# Nanobody variants against a hemerythrin HHE cation-binding protein

The target is the hemerythrin HHE cation-binding protein from Acidiferrobacter.

Target sequence: MRIGEKGERGGPGFDDPLGLLAACHERIQGHCATLVRLAAHVRIHGGDGEARVAAARVHHYFAQAGRWHHEDEERDLAPLLGHHGDPALTALVARLMTEHRALEQAYASLEPVLRALPAAPGDVPIEPYVSLMRAHMAAENTMLLPRARALLAPSEITALGRAMAARRGVTIPGP

Starting nanobody, numbered sequentially along the chain: QVQLVESGGGLVQPGRSLRLSCAASGYDVRDYAMAWYRQAPGKQRELVASIFPADFTKYADSVKGRFTISRDNGKNTVYLQMNSLKPEDTAVYYCNVFPGKYWGQGTQVTVSS

A model of the two together, with the target as the first chain:
Amino acid sequence: MRIGEKGERGGPGFDDPLGLLAACHERIQGHCATLVRLAAHVRIHGGDGEARVAAARVHHYFAQAGRWHHEDEERDLAPLLGHHGDPALTALVARLMTEHRALEQAYASLEPVLRALPAAPGDVPIEPYVSLMRAHMAAENTMLLPRARALLAPSEITALGRAMAARRGVTIPGP
Amino acid sequence: QVQLVESGGGLVQPGRSLRLSCAASGYDVRDYAMAWYRQAPGKQRELVASIFPADFTKYADSVKGRFTISRDNGKNTVYLQMNSLKPEDTAVYYCNVFPGKYWGQGTQVTVSS
């Protein structure tokens, strides 16, 4: 299970969707740290077996769970916030959504290298992606999510959680 | 390419009903928040109704209880059922997909005696 030991017993579930988004940021930070270690490793040792395993884990995360995370924010959270009509929040949301496009572009440059690490020692171009992602998550953690927690009504929180679960094909447990 | 085509507007008397349609292409209406806006002459465009993924809906106070937003996933279309129309509902109605970048040309609704 992706977060099985923390899901229903020790961490946020779909009944706390803003908590899930924050937990996703913690996982993304972990993958960013893995990318930093991977780049340092490949610079010295090349794309050996250990490097390929790490690269595959990062790639698999961003190919699905990472995409779902951005979709949760773009398709579900951002429209709910926009319906409230706060100009400053609307501007923040627009900036963060533009940053998602930049992150996609940066990852598109990184992804082929992760899928096929050269055996010889060399550079893995992780810094444009890692730097942008860390700054982006910091803005979401310190500005977006706290504002969303303060603004969204319980019915909107429920709607967000249901949309996130549906995106993943997950049945929300009954009461 | 995303395209949105509004239809169903017209001239009606107060108290009557209209159903507006927004046919979408280039994306799936199930996966995105969709909204109807309206703009009366000399006024700013205002949000009327929204439908979110998982079919959560919200309405402007001025239309609650009279208007219903819905979607038909098979036709990739979003509707606005407008009942008990008032002269104040006279406007050009636009559908929009979040993040607000894509707009249709609008459909005129005129409510007058």
């Amino acid at each position: 299970m992706r977060i099985g030991e923390k899901g229903e017993r020790g961490g946020p579930g779909f009944d706390d969707p803003l908590g899930l988004l924050a937990a996703c940021h913690e996982r993304i930070q972990g993958h960013c740290a893995t990318l930093v270690r991977l780049a340092a490793h490949v610079r010295i040792h090349g794309g050996d077996g250990e490097a390929r395993v790490a690269a595959a884990r990062v790639h698999h995360y961003f190919a699905q769970a990472g995409r779902w995370h951005h979709e949760d924010e773009e398709r579900d959270l951002a429209p709910l916030l926009g319906h409230h009509g706060d100009p400053a929040l609307t501007a923040l949301v627009a900036r963060l959504m533009t940053e998602h496009r930049a992150l996609e572009q940066a990852y598109a440059s990184l992804e082929p290298v992760l899928r096929a690490l050269p055996a010889a020692p060399g550079d893995v171009p992780i810094e444009p992606y890692v730097s942008l992602m860390r700054a982006h998550m910091a803005a979401e953690n310190t500005m977006l999510l706290p504002r969303a927690r303060a603004l969204l009504a319980p019915s909107e929180i429920t709607a967000l959680g249901r949309a996130m679960a549906a995106r993943r094909g997950v049945t929300i447990p009954g009461p | 390419q995303v395209q949105l085509v509004e239809s169903g507007g017209g001239l009606v008397q107060p108290g009557r009903s209209l159903r507006l349609s927004c046919a979408a292409s280039g994306y799936d209406v199930r996966d995105y928040a969709m909204a109807w806006y309206r703009q009366a002459p000399g006024k700013q465009r205002e949000l009327v109704a929204s439908i979110f993924p998982a079919d959560f809906t919200k309405y402007a106070d001025s239309v609650k209880g009279r208007f219903t937003i819905s979607r038909d996933n098979g036709k990739n279309t979003v509707y606005l059922q407008m009942n008990s129309l008032k002269p104040e509902d006279t406007a050009v109605y636009y559908c929009n997909v979040f993040p607000g970048k894509y707009w249709g040309q609008g459909t005129q609704v005129t409510v007058s005696s």

All structures and binding effects here are computed, not measured.

## 1. F98M

Binder Phe98, in CDR3, rests against target Ala78 and Pro79. With methionine there, predicted affinity decreases. No reliable binding pose emerges, suggesting that a rigid ring suits this small nonpolar patch better than a flexible chain.

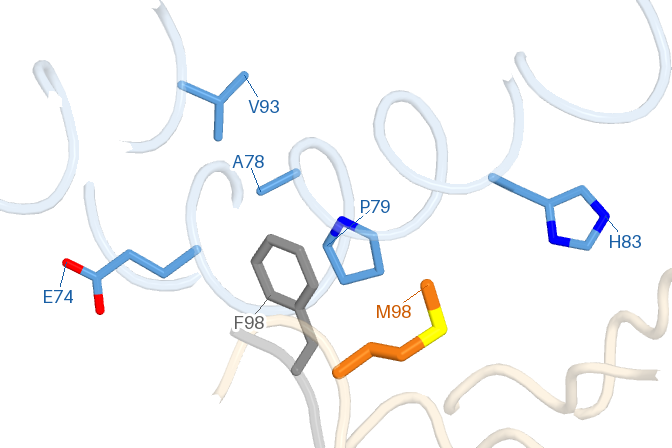
F98M near target Ala78 and Pro79, with the old side chain gray, the new one orange and target residues blue. These views use one predicted model apiece and draw its polar contacts as dashes; the text goes by what most predictions agree on, which may be fewer bonds.

## 2. F56N

Asparagine replaces the CDR2 phenylalanine that lies across target Leu80, Ser155, Glu156 and Ala159. The variant is predicted to bind more weakly. Its placement is uncertain, but a small polar amide probably cannot cover the same surface.

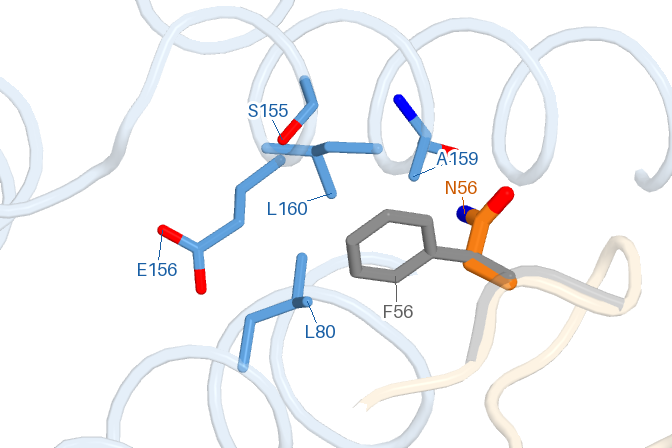
F56N overlaid on the baseline pose, beside target Leu80, Ser155, Glu156 and Ala159.

## 3. R30K+Y59V

Binder Arg30 (CDR1) has no stable target contact, and Tyr59 (CDR2) only grazes target His83. The calculation favors the pair, which becomes the baseline. Neither new residue consistently touches the target, so contacts do not explain the gain.

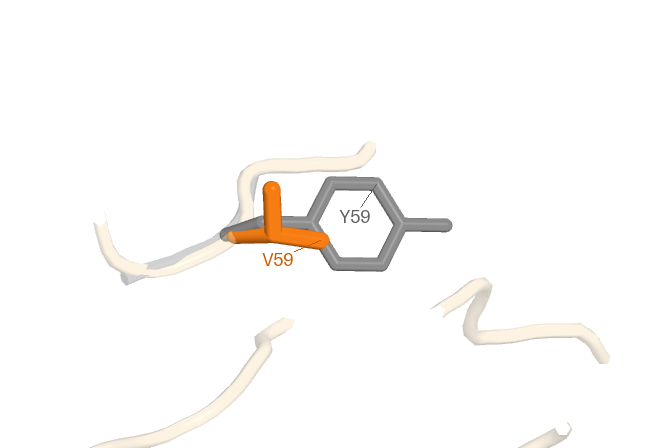
Y59V, with no target residue close enough to draw.

## 4. S50Y+P53E

In CDR2, Ser50 hydrogen-bonds to target His83, while Pro53 brushes target Arg75, Asp76 and Ala163. Predicted affinity decreases sharply, and the complex cannot be modelled reliably. Tyrosine may crowd the histidine, or glutamate may be repelled by Asp76.

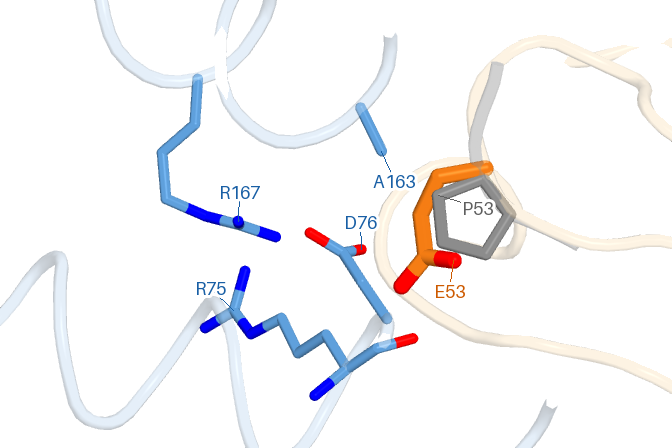
P53E overlaid on the baseline pose, near target Arg75, Asp76, Ala163 and Arg167.

## 5. A54L

This mutation enlarges a CDR2 alanine that just reaches target Ala163. The variant is predicted to bind more tightly and is carried forward. Leu54 lies against target Arg162, plausibly covering the hydrocarbon part of that side chain. Elsewhere, binder Lys58 gains packing with target Glu156, while binder Phe52 loses its packing with target His83.

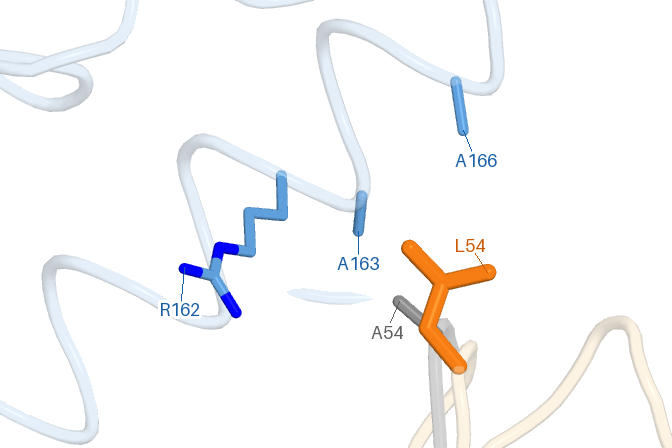
A54L beside target Arg162, Ala163 and Ala166.

## 6. S50T+F52L

Both mutations fall in CDR2, where Ser50 hydrogen-bonds to target His83 and Phe52 covers target Pro79 and Leu80. The pair is strongly disfavored by the calculation.

Thr50 keeps the hydrogen bond and adds packing against His83, but Leu52 retains only Leu80. Binder Leu47 and Pro99 newly meet target Gly82 and Met97, respectively, and binder Lys58 gains a backbone hydrogen bond to His83. Losing the ring's bulk may outweigh these additions.

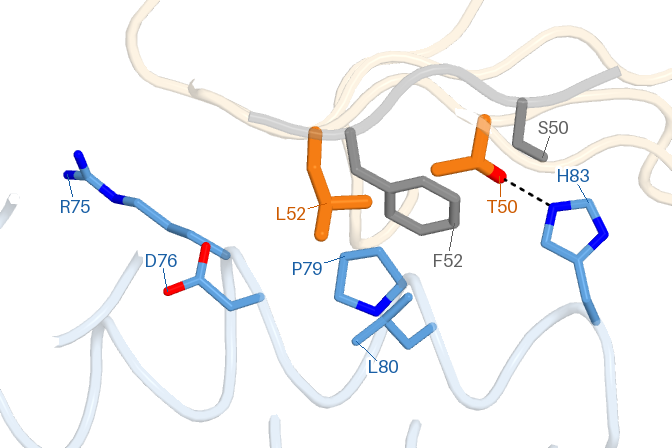
S50T+F52L near target Pro79, Leu80 and His83.

## 7. Y32L+F56W

Binder Tyr32 (CDR1) leans on target Arg75, and binder Phe56 spans target Leu80, Ser155, Glu156 and Ala159. This variant is predicted to bind much more weakly and has no well-defined pose. Leucine may lack the flat face that suits arginine, or tryptophan may overfill the phenylalanine site.

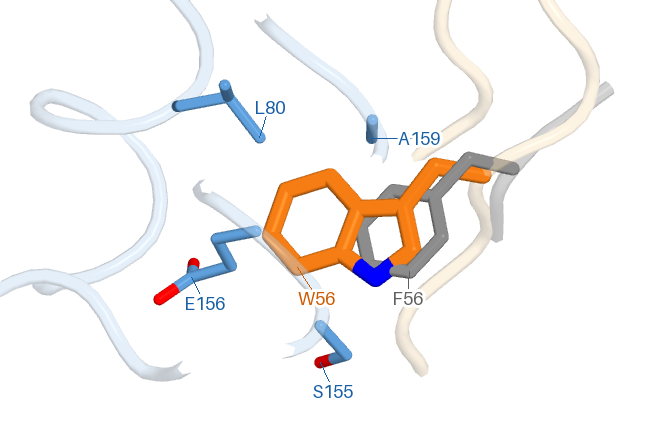
F56W overlaid on the baseline pose, against target Leu80, Ser155, Glu156 and Ala159.

## 8. S50T+L54V

Beta-branched residues replace binder Ser50, the hydrogen-bond partner of target His83, and binder Leu54, which touches target Arg162. Predicted affinity decreases. Thr50 both bonds to and presses against His83, and Val54 meets target Ala159, Arg162 and Ala163. The broader contacts leave the loss unexplained.

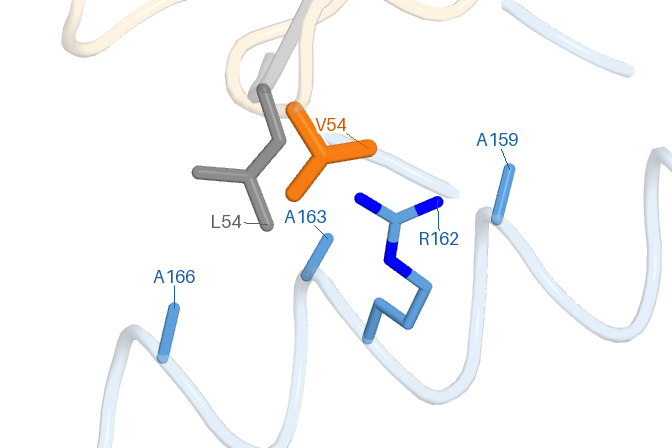
L54V beside target Ala159, Arg162, Ala163 and Ala166.

## 9. Y32W+F98L

In the baseline, binder Tyr32 contacts target Arg75, and binder Phe98 contacts target Ala78 and Pro79. The calculation disfavors the double mutation. Trp32 stays on Arg75, whereas Leu98 reaches only Pro79. Reduced coverage by leucine is one possible cause, though tryptophan may also contribute.

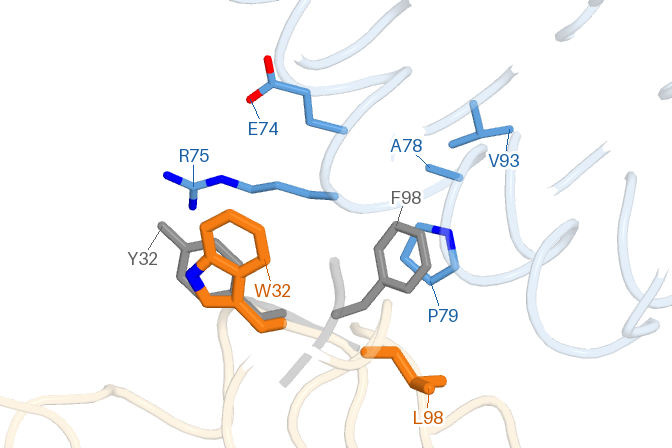
Y32W+F98L near target Arg75, Ala78 and Pro79.

## 10. S50T+F52L+P53I

This variant combines the mutations of variant 6, facing target Pro79, Leu80 and His83, with a change at binder Pro53, which skims target Arg75 and Asp76. Predicted affinity increases, and all three mutations enter the baseline.

Thr50 again bonds to and lies against His83, Leu52 touches Leu80, and Ile53 reaches target Ala163. Binder Leu47 picks up target Gly82, and binder Pro99 picks up target Glu74. Only P53I separates this design from variant 6, so it accounts for the reversal in this background. Its nonpolar contact may help, as may freeing the loop from proline's constraint.

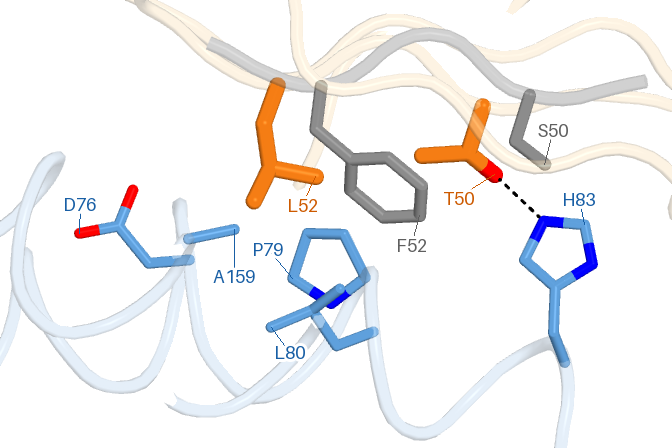
S50T+F52L in the triple variant, near target Pro79, Leu80 and His83.

## 11. A33P

Proline replaces the CDR1 alanine that sits against target Pro79. The variant is predicted to bind far more weakly. Pro33 touches target Arg75 as well as Pro79, but binder Pro99 loses target Glu74. Proline's restricted backbone and missing amide hydrogen may disturb the neighboring loops.

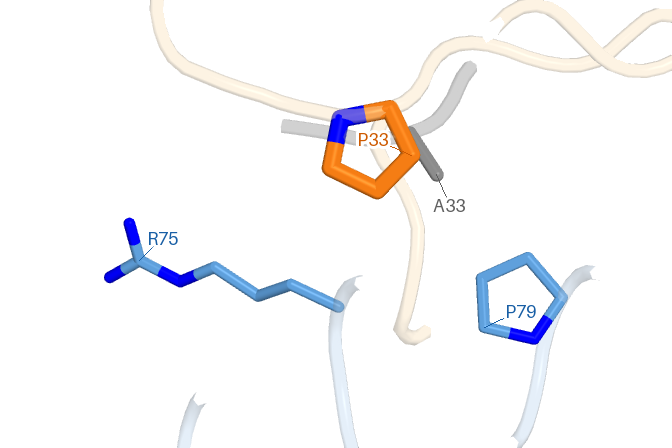
A33P beside target Arg75 and Pro79.

## 12. K101R

Binder Lys101, in CDR3, makes no lasting contact with the target. With arginine, predicted affinity is essentially unchanged, and the baseline keeps lysine. Arg101 is likewise unengaged and carries the same charge, which probably explains the neutral result.

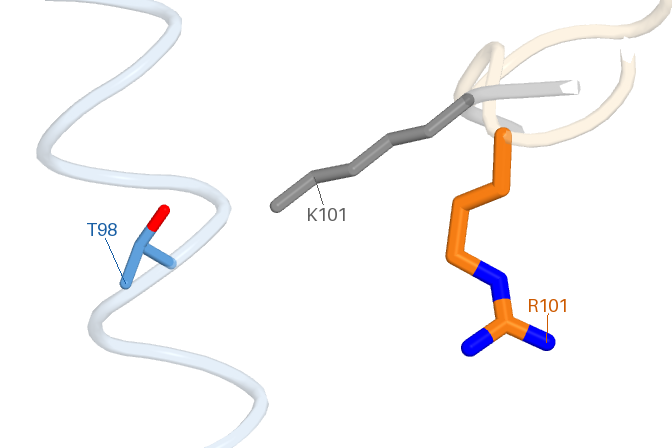
K101R with target Thr98.

## 13. Y32R+V59T+F98R

Binder Tyr32 and Phe98 rest on target Arg75 and Pro79, respectively, while binder Val59 lightly touches target His83. The calculation strongly disfavors the combination and yields no dependable pose. Likely causes are the loss of two aromatic rings and the added positive charge near Arg75, although the three effects cannot be separated.

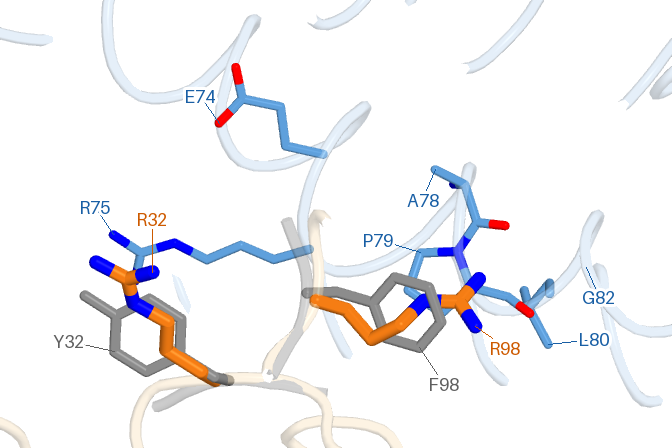
Y32R+F98R overlaid on the baseline pose, near target Arg75, Ala78 and Pro79.

## 14. L54M+F98V

Binder Leu54 now contacts target Arg162 and Ala166, and binder Phe98 contacts target Pro79. A large decrease in predicted affinity follows the two mutations. Met54 and Val98 keep the same partners, so the contacts alone give no explanation. Valine may cover the proline less fully than a ring does.

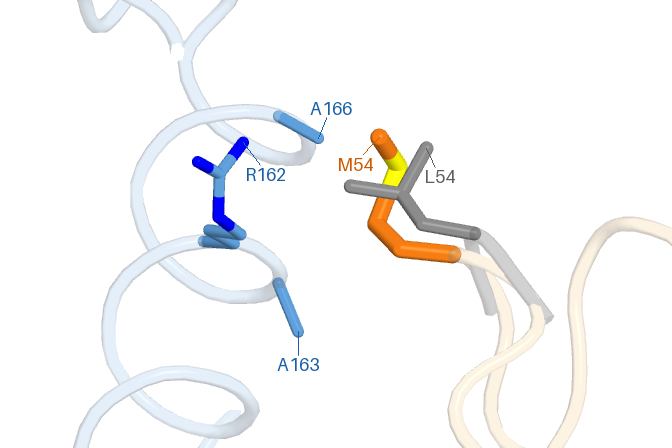
L54M beside target Arg162, Ala163 and Ala166.

## 15. L54E+F56H

Polar residues replace binder Leu54, on target Arg162 and Ala166, and binder Phe56, on target Leu80, Ser155, Glu156 and Ala159. The variant is predicted to bind much more weakly, with no settled placement. Despite the nearby arginine, this surface appears to reward nonpolar packing more than a complementary charge, though either mutation could be responsible.

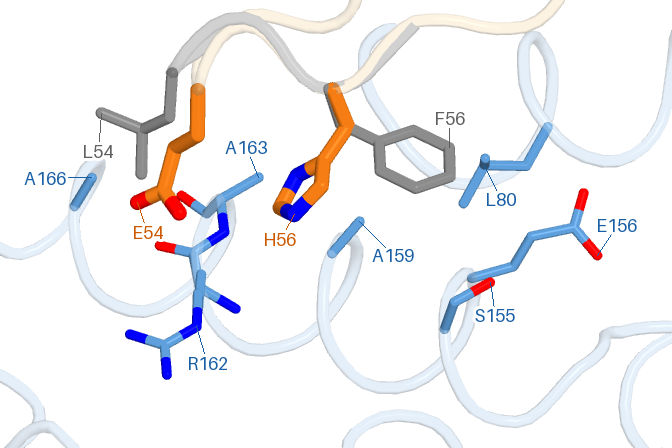
L54E+F56H overlaid on the baseline pose, near target Leu80, Glu156, Ala159 and Arg162.

## 16. A33E

Glutamate replaces binder Ala33, whose methyl group meets target Pro79. Predicted affinity decreases steeply, and the binding geometry becomes uncertain. Burying a charge here is probably costly; together with A33P, the result suggests little tolerance for larger residues.

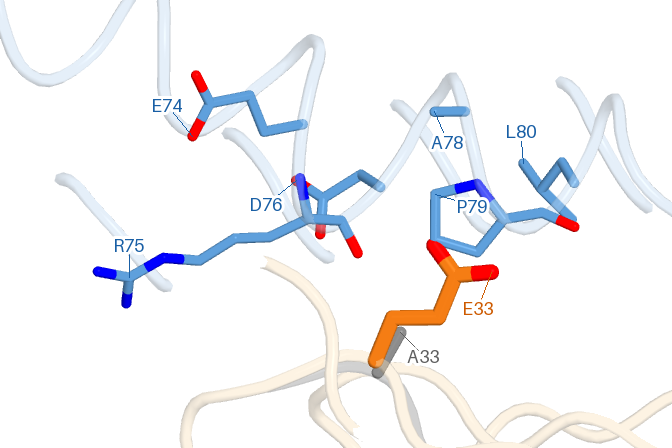
A33E overlaid on the baseline pose, near target Arg75, Asp76 and Pro79.

## 17. L54I+P99G

Binder Leu54 lies against target Arg162 and Ala166, and Pro99 in CDR3 lies against target Glu74. The variant is predicted to bind more tightly, and both mutations are kept.

Ile54 contacts target Ala159, Arg162 and Ala163. Gly99 only brushes target Met97, while binder Phe98 regains target Ala78. Isoleucine may fit the helix better, or glycine may let CDR3 settle. Valine reaches the same three residues in the disfavored variant 8, so those contacts alone do not ensure a gain.

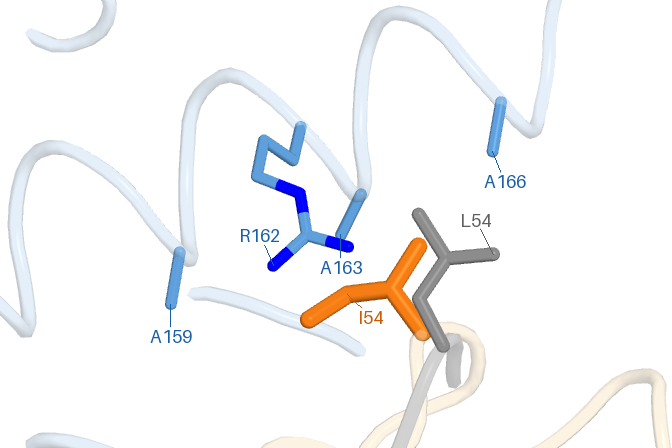
L54I beside target Ala159, Arg162, Ala163 and Ala166.

## Final design and interface preferences

The best design is variant 17, which carries R30K+S50T+F52L+P53I+A54I+Y59V+P99G relative to the start. It is predicted to bind far more tightly than the starting nanobody, and its interface is modelled with confidence.

Final sequence: QVQLVESGGGLVQPGRSLRLSCAASGYDVKDYAMAWYRQAPGKQRELVATILIIDFTKVADSVKGRFTISRDNGKNTVYLQMNSLKPEDTAVYYCNVFGGKYWGQGTQVTVSS

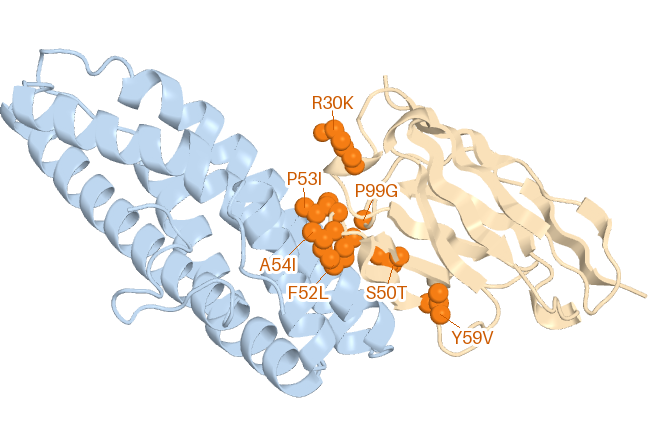
The final complex, with the target pale blue, the binder pale orange and side chains that differ from the start as orange spheres.

The predictions favor largely nonpolar coverage of two helical stretches of the target, Arg75 to His83 and Ser155 to Ala163. On the first, they favor binder Tyr32 against Arg75, a small Ala33 against Pro79, and aromatic Phe98 over Ala78 and Pro79. Binder Leu47 covers Gly82 and His83, and binder Leu52 covers Pro79 and Leu80. A small hydroxyl side chain at binder position 50 hydrogen-bonds to His83, and binder Asp31 makes a backbone hydrogen bond with Arg75.

On the second stretch, the predictions favor branched hydrophobic residues, binder Ile53 and Ile54, around target Ala163. Binder Phe56 bridges the two stretches, and binder Lys58 forms a salt bridge with target Glu156. CDR2 mutations are best judged together, since S50T+F52L is favored only when P53I accompanies it.

The calculations argue against replacing binder Phe56 or Phe98 and against proline or glutamate at position 33. They also disfavor combinations that replace Tyr32, put a bulky ring at position 50, or introduce glutamate at position 53 or 54.